# Designing a nanobody against a Tox-PL-2 domain

The target is a Tox-PL-2 domain-containing protein from Cyanophyceae.

Target sequence: MADQKSNEEIYKQVTKIVSGFGIFQCAECAEAVKIWLRQNRINYTHLKLTIIGRGNFILSERWDGSKNSITQNGTHYGVEVCGKVFDNLSATGLSRKDWINDFTCPSGRFNIEEIEKLEFI

Starting nanobody, numbered sequentially rather than by an antibody scheme: DVQLVESGGGLVQAGGSLRLSCAASGFNFDDSDMYWGRQAPGKGREWVSGIILEVDFKYYASSVKGRFTISRDNAKNTLYLQMNNLKPEDTALYYCATNEFDEEILRVIYYYWGQGTQVTVSS

Here is the predicted structure of the unmutated complex.
């Protein structure tokens, strides 16, 4: 099968795709990344981060040093591929642990949900 | 030299429509991702819509979904934004943009912007 790409090749292309999206476009960014991954038969997990408790803002250290909300509704998305989570906030992916730990919110607590997991057989 | 020249702005009443054009030159338009952005008075810049060529994906800010349509005509090197059901909050300077992504350092190395066209929506 000549369709298997290295992790480095996958990361480069996903990085190029996410670089086309700005603030408040995490859902659209995730959809575009998933289209490319499906076209190339690459496994992924679609992650949803949601504030527990009151509030509708999430702060990101990597985005602007935790100064302004990166969401308007208390929800953020990323796509995990080959052990790294990608979103619209930075060019390079992070481990799931580092991705989650990049965020804060009023309660300091998040719900993390795998809303879609695609595994090719 | 990269040049992006927007046109089609103006004054329109709420509920009306406008079509913006962006004439592009000085780069390979057919192979470039293209975007519309806007900046309202006293606010930061906001992305409105974009086309990601690799996956044939068009996206929109949530505030304009269902009302705005991005399109491109490669034969004319022109990007369009069809804006329907305009609201006073759509009042802004609208500009088109492209970027140059360097695959060796994995970064956007340049942003190119037009000078913009003003859209004013009266109540």
């Amino acid at each position: 099968m000549a369709d298997q790409k290295s992790n480095e090749e996958i990361y480069k292309q996903v990085t190029k795709i996410v670089s086309g999206f700005g603030i408040f476009q995490c859902a659209e960014c995730a959809e575009a990344v998933k289209i490319w991954l499906r076209q190339n038969r690459i496994n992924y997990t679609h992650l949803k981060l949601t504030i527990i408790g009151r509030g509708n803002f999430i702060l990101s250290e990597r985005w602007d040093g935790s100064k302004n909300s990166i969401t308007q509704n208390g929800t953020h998305y990323g796509v995990e591929v080959c052990g790294k989570v990608f979103d619209n906030l930075s060019a390079t992916g992070l481990s799931r642990k580092d991705w989650i730990n990049d965020f804060t919110c009023p309660s300091g607590r998040f719900n993390i949900e795998e809303i879609e997991k695609l595994e090719f057989i | 030299d990269v040049q992006l020249v927007e046109s089609g702005g103006g004054l329109v009443q709420a509920g009306g429509s406008l079509r913006l054009s962006c004439a592009a030159s000085g780069f390979n338009f057919d192979d470039s991702d293209m975007y519309w952005g806007r900046q309202a008075p006293g606010k930061g810049r906001e992305w409105v819509s974009g086309i990601i060529l690799e996956v044939d994906f068009k996206y929109y800010a949530s505030s304009v979904k269902g009302r705005f349509t991005i399109s491109r005509d490669n034969a004319k090197n022109t990007l369009y934004l069809q804006m329907n059901n305009l609201k006073p909050e759509d009042t802004a300077l609208y500009y088109c943009a492209t970027n140059e992504f360097d695959e060796e350092i994995l970064r956007v190395i340049y942003y190119y912007w037009g000078q913009g066209t003003q859209v004013t929506v009266s109540s």

All the structures and outcomes here are computed predictions, not laboratory measurements.

1. Mutating the nanobody's glutamate 54 to aspartate, valine 55 to isoleucine and phenylalanine 101 to tryptophan is predicted to be severely damaging. In the starting design, our first template, Glu54 of the CDR2 loop rests against the target's Gln13 and Trp36, and Val55 against Ala32, Ile35 and Trp36. In CDR3, Phe101 lies across the target's Thr15, Lys16 and Ser19. Each swap stays within a chemical family, yet the variant cannot be placed reliably on the target. No single mutation can be blamed, and the template stays.

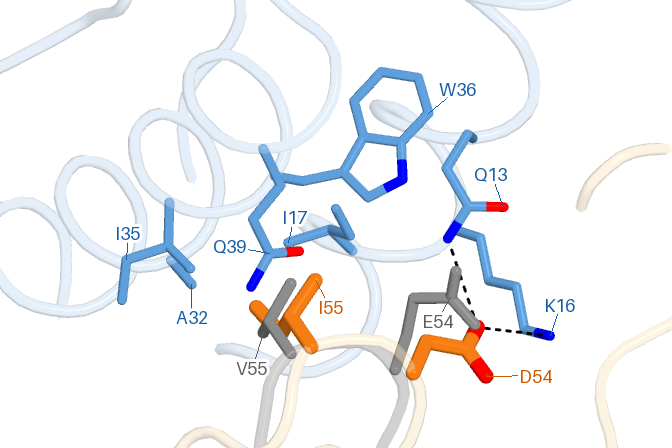
Valine 55 to isoleucine and glutamate 54 to aspartate near target Gln13, Ile35 and Trp36, with old side chains gray, new ones orange and target residues blue. These views use one predicted model apiece and draw its polar contacts as dashes; the text goes by what most predictions agree on, which may be fewer bonds.

2. Changing phenylalanine 101 to aspartate is expected to reduce affinity sharply. The template's ring offers a broad nonpolar face to the target helix bearing Thr15, Lys16 and Ser19. An acid might seem a good partner for that lysine, but no dependable binding arrangement emerges. Aspartate is probably too small to cover the patch and too costly to strip of water. Phe101 is retained.

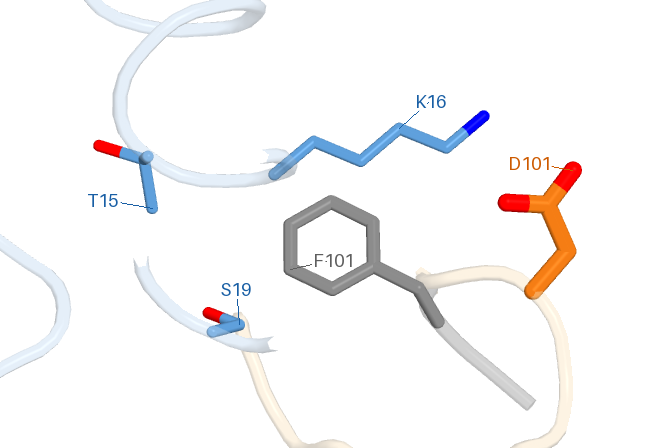
Phenylalanine 101 to aspartate, overlaid on the template's pose beside target Thr15, Lys16 and Ser19.

3. With isoleucine 52 to methionine, phenylalanine 57 to glycine and leucine 106 to threonine, the design badly underperforms in silico. In the template's CDR2, Ile52 meets target Gly20 and Phe21, while Phe57 nestles among Phe21, Glu28, Glu31, Ala32 and Ile35. CDR3's Leu106 leans on target Lys12. Glycine removes a well-surrounded ring and loosens the backbone, making it a plausible but unproven culprit. The variant has no trustworthy placement and is dropped.

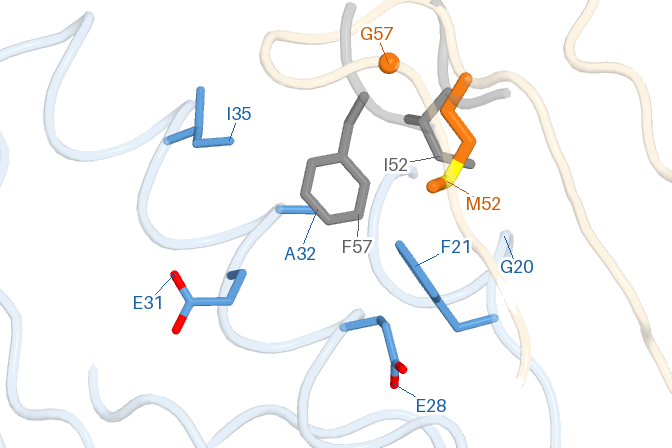
Phenylalanine 57 to glycine and isoleucine 52 to methionine, superimposed on the template's pose near target Phe21, Glu28 and Ile35.

4. This round combines valine 55 to isoleucine, phenylalanine 57 to leucine and tyrosine 59 to leucine, and is predicted to be highly damaging. The template's Tyr59 hydrogen-bonds to the backbone of target Gly20 and contacts Phe21, Gln25 and Glu28. The leucines keep CDR2 greasy but remove two flat rings beside target Phe21, and the complex becomes uncertain. Shape may matter here as much as hydrophobicity. None of the mutations is kept.

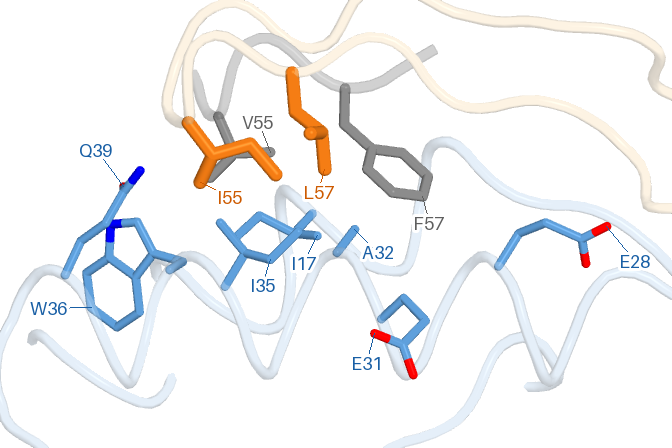
Valine 55 to isoleucine and phenylalanine 57 to leucine, with target Glu28, Ala32, Ile35 and Trp36.

5. Tyrosine 35 to leucine, phenylalanine 101 to valine and leucine 106 to isoleucine are together expected to reduce affinity greatly. In the template, CDR1's Tyr35 sits against target Gly20, whose lack of a side chain lets a ring approach the backbone. Smaller residues at nanobody positions 35 and 101 may fall short of this spot and the adjoining helix, though there is no reliable model to check. The template stands.

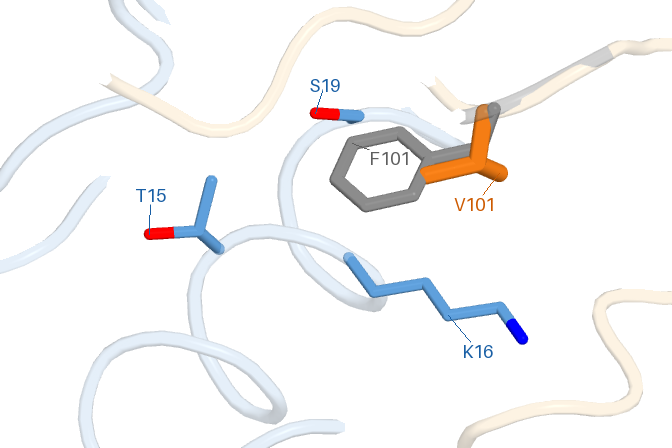
Phenylalanine 101 to valine, placed on the template's pose with target Thr15, Lys16 and Ser19.

6. A variant carrying tyrosine 35 to alanine, phenylalanine 101 to leucine and leucine 106 to isoleucine underperforms in silico by a wide margin. Leucine preserves more of Phe101's bulk than valine does, but alanine gives up nearly all of Tyr35's reach toward target Gly20. Again the nanobody has no clear position on the target, and the set is discarded. Both rounds remove the rings together, so their contributions cannot be separated.

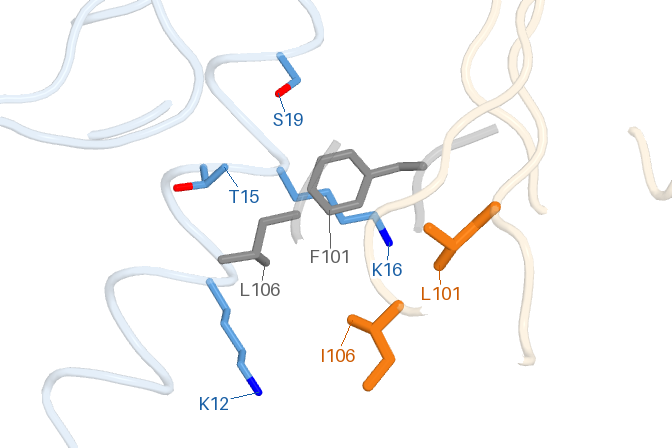
Phenylalanine 101 to leucine and leucine 106 to isoleucine, overlaid on the template's pose near target Lys12, Thr15, Lys16 and Ser19.

7. On its own, tyrosine 59 to arginine is predicted to be very damaging. Arginine could in principle pair with target Glu28, yet no convincing complex results. A flexible, charged chain seems a poor substitute for a ring that lies against target Phe21 and Gln25 while the residue hydrogen-bonds to Gly20. The nanobody keeps Tyr59.

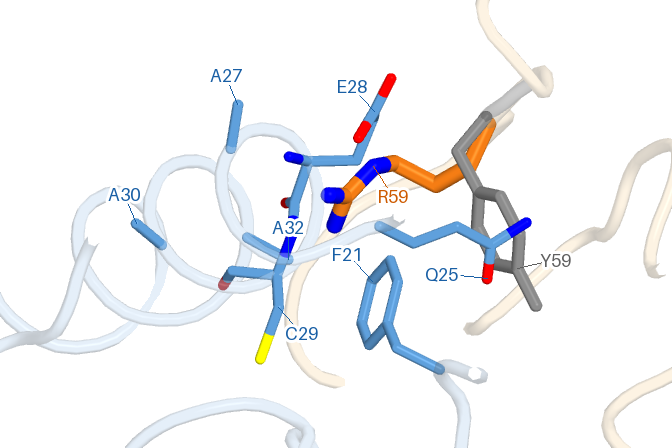
Tyrosine 59 to arginine, superimposed on the template's pose beside target Phe21, Gln25 and Glu28.

8. Mutating asparagine 99 to lysine, in CDR3, gives a design that outperforms the template in silico. Asn99 only grazes target Ser19, and Lys99 brushes both Ser19 and Gly20. Its longer, positive side chain may suit the backbone carbonyls at the end of this helix, but such light contacts do not really explain the gain. Lys99 joins the template.

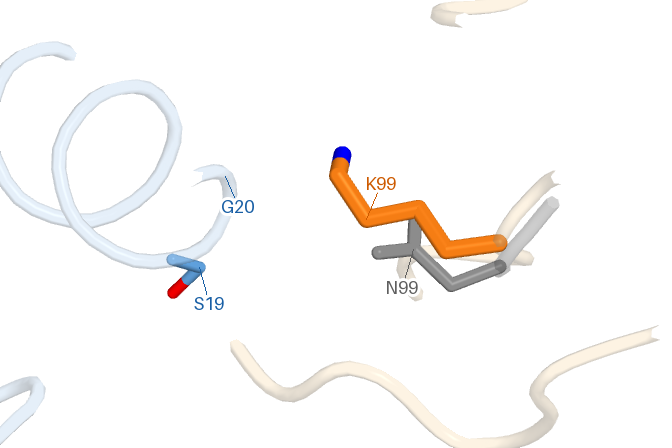
Asparagine 99 to lysine, next to target Ser19 and Gly20.

9. The combination of valine 55 to isoleucine, phenylalanine 57 to tyrosine and leucine 106 to glutamine is expected to enhance affinity. Ile55 brings extra nonpolar bulk to target Ala32, Ile35 and Trp36. Tyr57 keeps the ring against target Phe21, Glu31, Ala32 and Ile35 and adds a hydrogen bond to the backbone of Glu28. Gln106 still rests on target Lys12. Some packing is lost, between nanobody Ile52, Glu54 and Tyr59 and target Gly20, Trp36 and Gln25 respectively. The credit belongs to the set, and all three mutations carry forward.

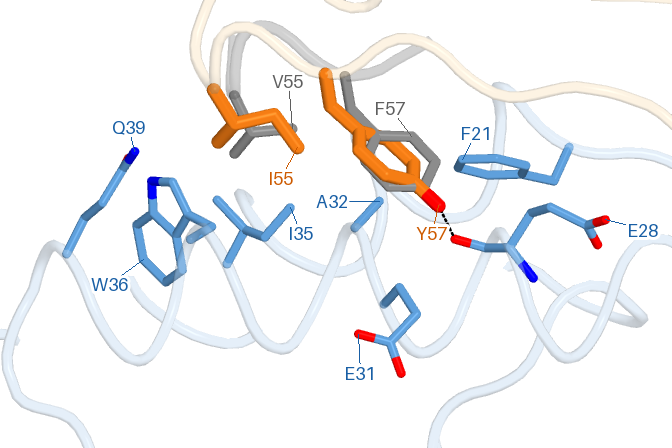
Phenylalanine 57 to tyrosine and valine 55 to isoleucine among target Phe21, Glu28, Ala32, Ile35 and Trp36.

10. Introducing isoleucine 52 to valine, glutamate 103 to aspartate and glutamine 106 to leucine is predicted to be damaging. The shorter Val52 only skims target Phe21. In CDR3, Asp103 loses Glu103's salt bridge to target Lys16 and instead contacts Lys12, as Leu106 also does. Elsewhere, Ile55 reaches target Gln39 and Lys99 hydrogen-bonds to the backbone of target Lys16, but these gains apparently do not compensate. The template is unchanged.

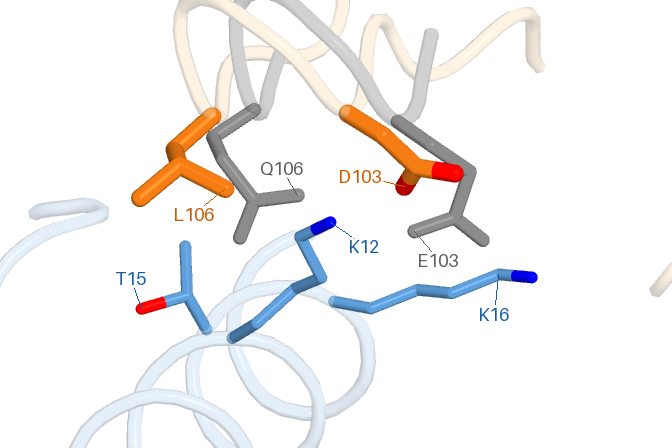
Glutamine 106 to leucine and glutamate 103 to aspartate, with target Lys12, Thr15 and Lys16.

11. With aspartate 33 to alanine, glutamate 54 to tyrosine and glutamate 103 to aspartate, the nanobody outperforms the template in silico. Position 33, in CDR1, makes no lasting target contact before or after. Tyr54 trades glutamate's hydrogen bonds to target Gln13 and Trp36 for nonpolar contact with Ile17. Asp103 hardly reaches target Lys16, but the nanobody's Asp31 takes over the salt bridge, which may be why aspartate is acceptable this time. Nanobody Tyr35 also gains a hydrogen bond to the backbone of target Gly20, and framework Trp47 meets target Glu28. Their separate effects are unknown, and all three mutations enter the template.

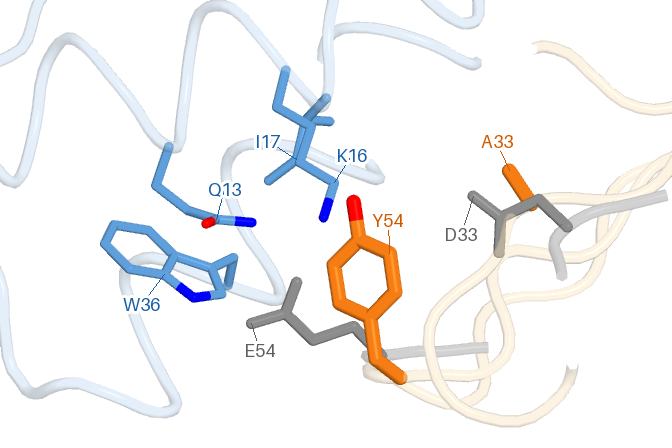
Glutamate 54 to tyrosine and aspartate 33 to alanine, shown with target Gln13, Lys16, Ile17 and Trp36.

12. Tyrosine 54 to proline, tyrosine 59 to leucine and phenylalanine 101 to tyrosine are jointly expected to reduce affinity steeply. Proline removes the ring facing target Ile17 and may distort CDR2, while leucine removes the one facing Phe21 and Glu28. Tyr101 adds a hydroxyl where the template lies against the target helix. With no credible complex to inspect, any of these could be responsible, and none is adopted.

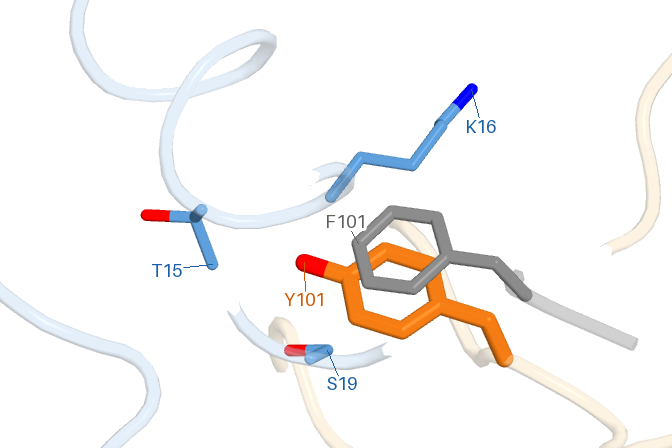
Phenylalanine 101 to tyrosine beside target Thr15, Lys16 and Ser19.

13. Mutating tyrosine 54 to phenylalanine, tyrosine 57 to asparagine and phenylalanine 101 to valine is predicted to be strongly damaging. The first change only removes a hydroxyl near target Ile17. The others take rings off both target helices, around Ala32 and around Lys16, which seems the likelier reason that no binding mode is predicted with confidence. The template remains.

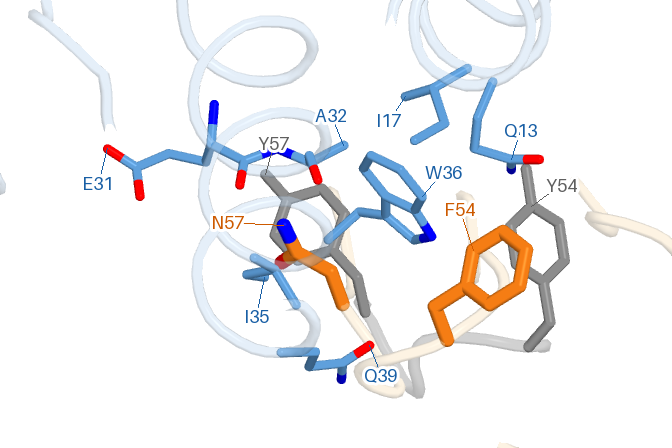
Tyrosine 57 to asparagine and tyrosine 54 to phenylalanine, set on the template's pose near target Ile17, Glu31, Ala32 and Ile35.

14. Reverting tyrosine 57 to phenylalanine, lysine 99 to asparagine and glutamine 106 to leucine is predicted to be tolerated, with no clear change. Phe57 still fits against target Glu28, Glu31, Ala32 and Ile35, and Leu106 against target Lys12. Tyr57's hydrogen bond disappears, as does the one Lys99 now makes to the backbone of target Gly20, while Tyr54 gains one to target Gln13. The lost bonds therefore look dispensable or replaceable in this setting. The template is kept.

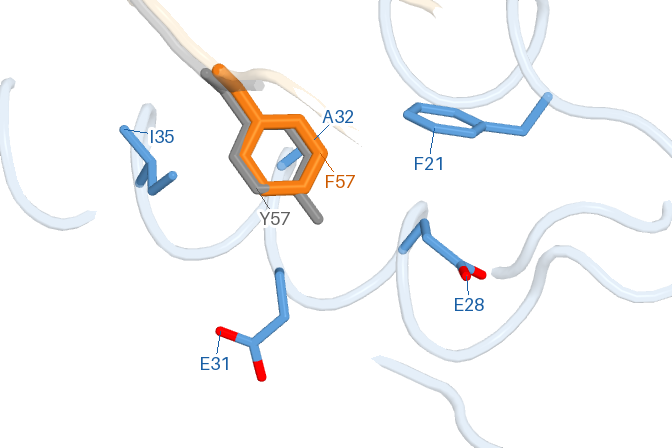
Tyrosine 57 to phenylalanine among target Phe21, Glu28, Glu31, Ala32 and Ile35.

15. By itself, glutamine 106 to leucine performs about as well as the template in silico. Either side chain lies against target Lys12, suggesting that this contact does not need glutamine's amide. Gln106 stays.

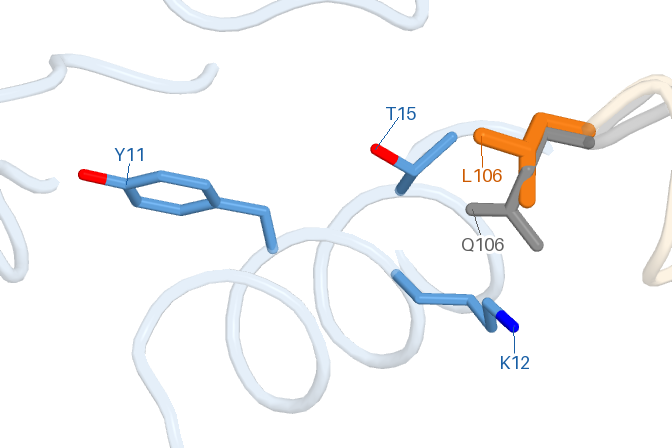
Glutamine 106 to leucine near target Tyr11, Lys12 and Thr15.

The best design comes from round 11 and far outperforms the start in silico. It carries Ala33, Tyr54, Ile55, Tyr57, Lys99, Asp103 and Gln106.

Final sequence: DVQLVESGGGLVQAGGSLRLSCAASGFNFDDSAMYWGRQAPGKGREWVSGIILYIDYKYYASSVKGRFTISRDNAKNTLYLQMNNLKPEDTALYYCATKEFDDEIQRVIYYYWGQGTQVTVSS

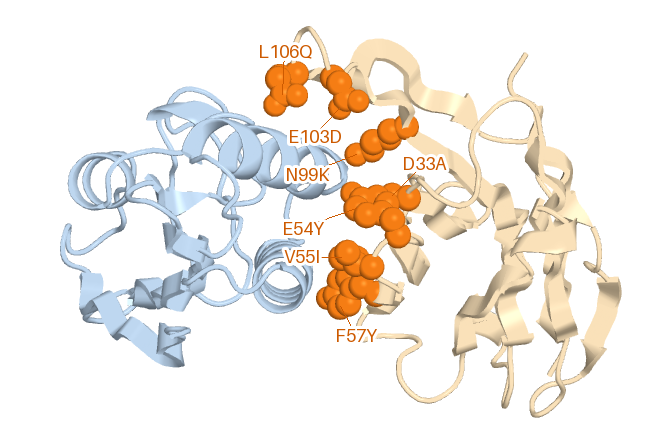
The whole final complex, with the target pale blue, the nanobody pale orange and side chains that differ from the start as orange spheres.

For this target, the predictions favor a binder that lays aromatic and hydrophobic side chains across two helices and the loop between them. Single mutations give the clearest support to nanobody Phe101, on target Thr15, Lys16 and Ser19, and to Tyr59, on target Phe21 and Glu28. Grouped mutations suggest a ring at position 57, either phenylalanine or tyrosine, and a branched hydrophobe such as isoleucine at 55, both facing the target helix around Ala32 and Ile35. More tentatively, they support Tyr54 against target Ile17, Ile52 against target Phe21 and Tyr35 at target Gly20.

Polar contacts appear more adaptable. The favored designs keep an acid paired with target Lys16, from either nanobody position 103 or 31. Lys99 is predicted to help when introduced but seems dispensable later, and position 106 accepts leucine or glutamine. The predictions argue against shrinking the interface rings, and above all against swapping Phe101 or Tyr59 for a charged residue simply because an opposite charge lies nearby.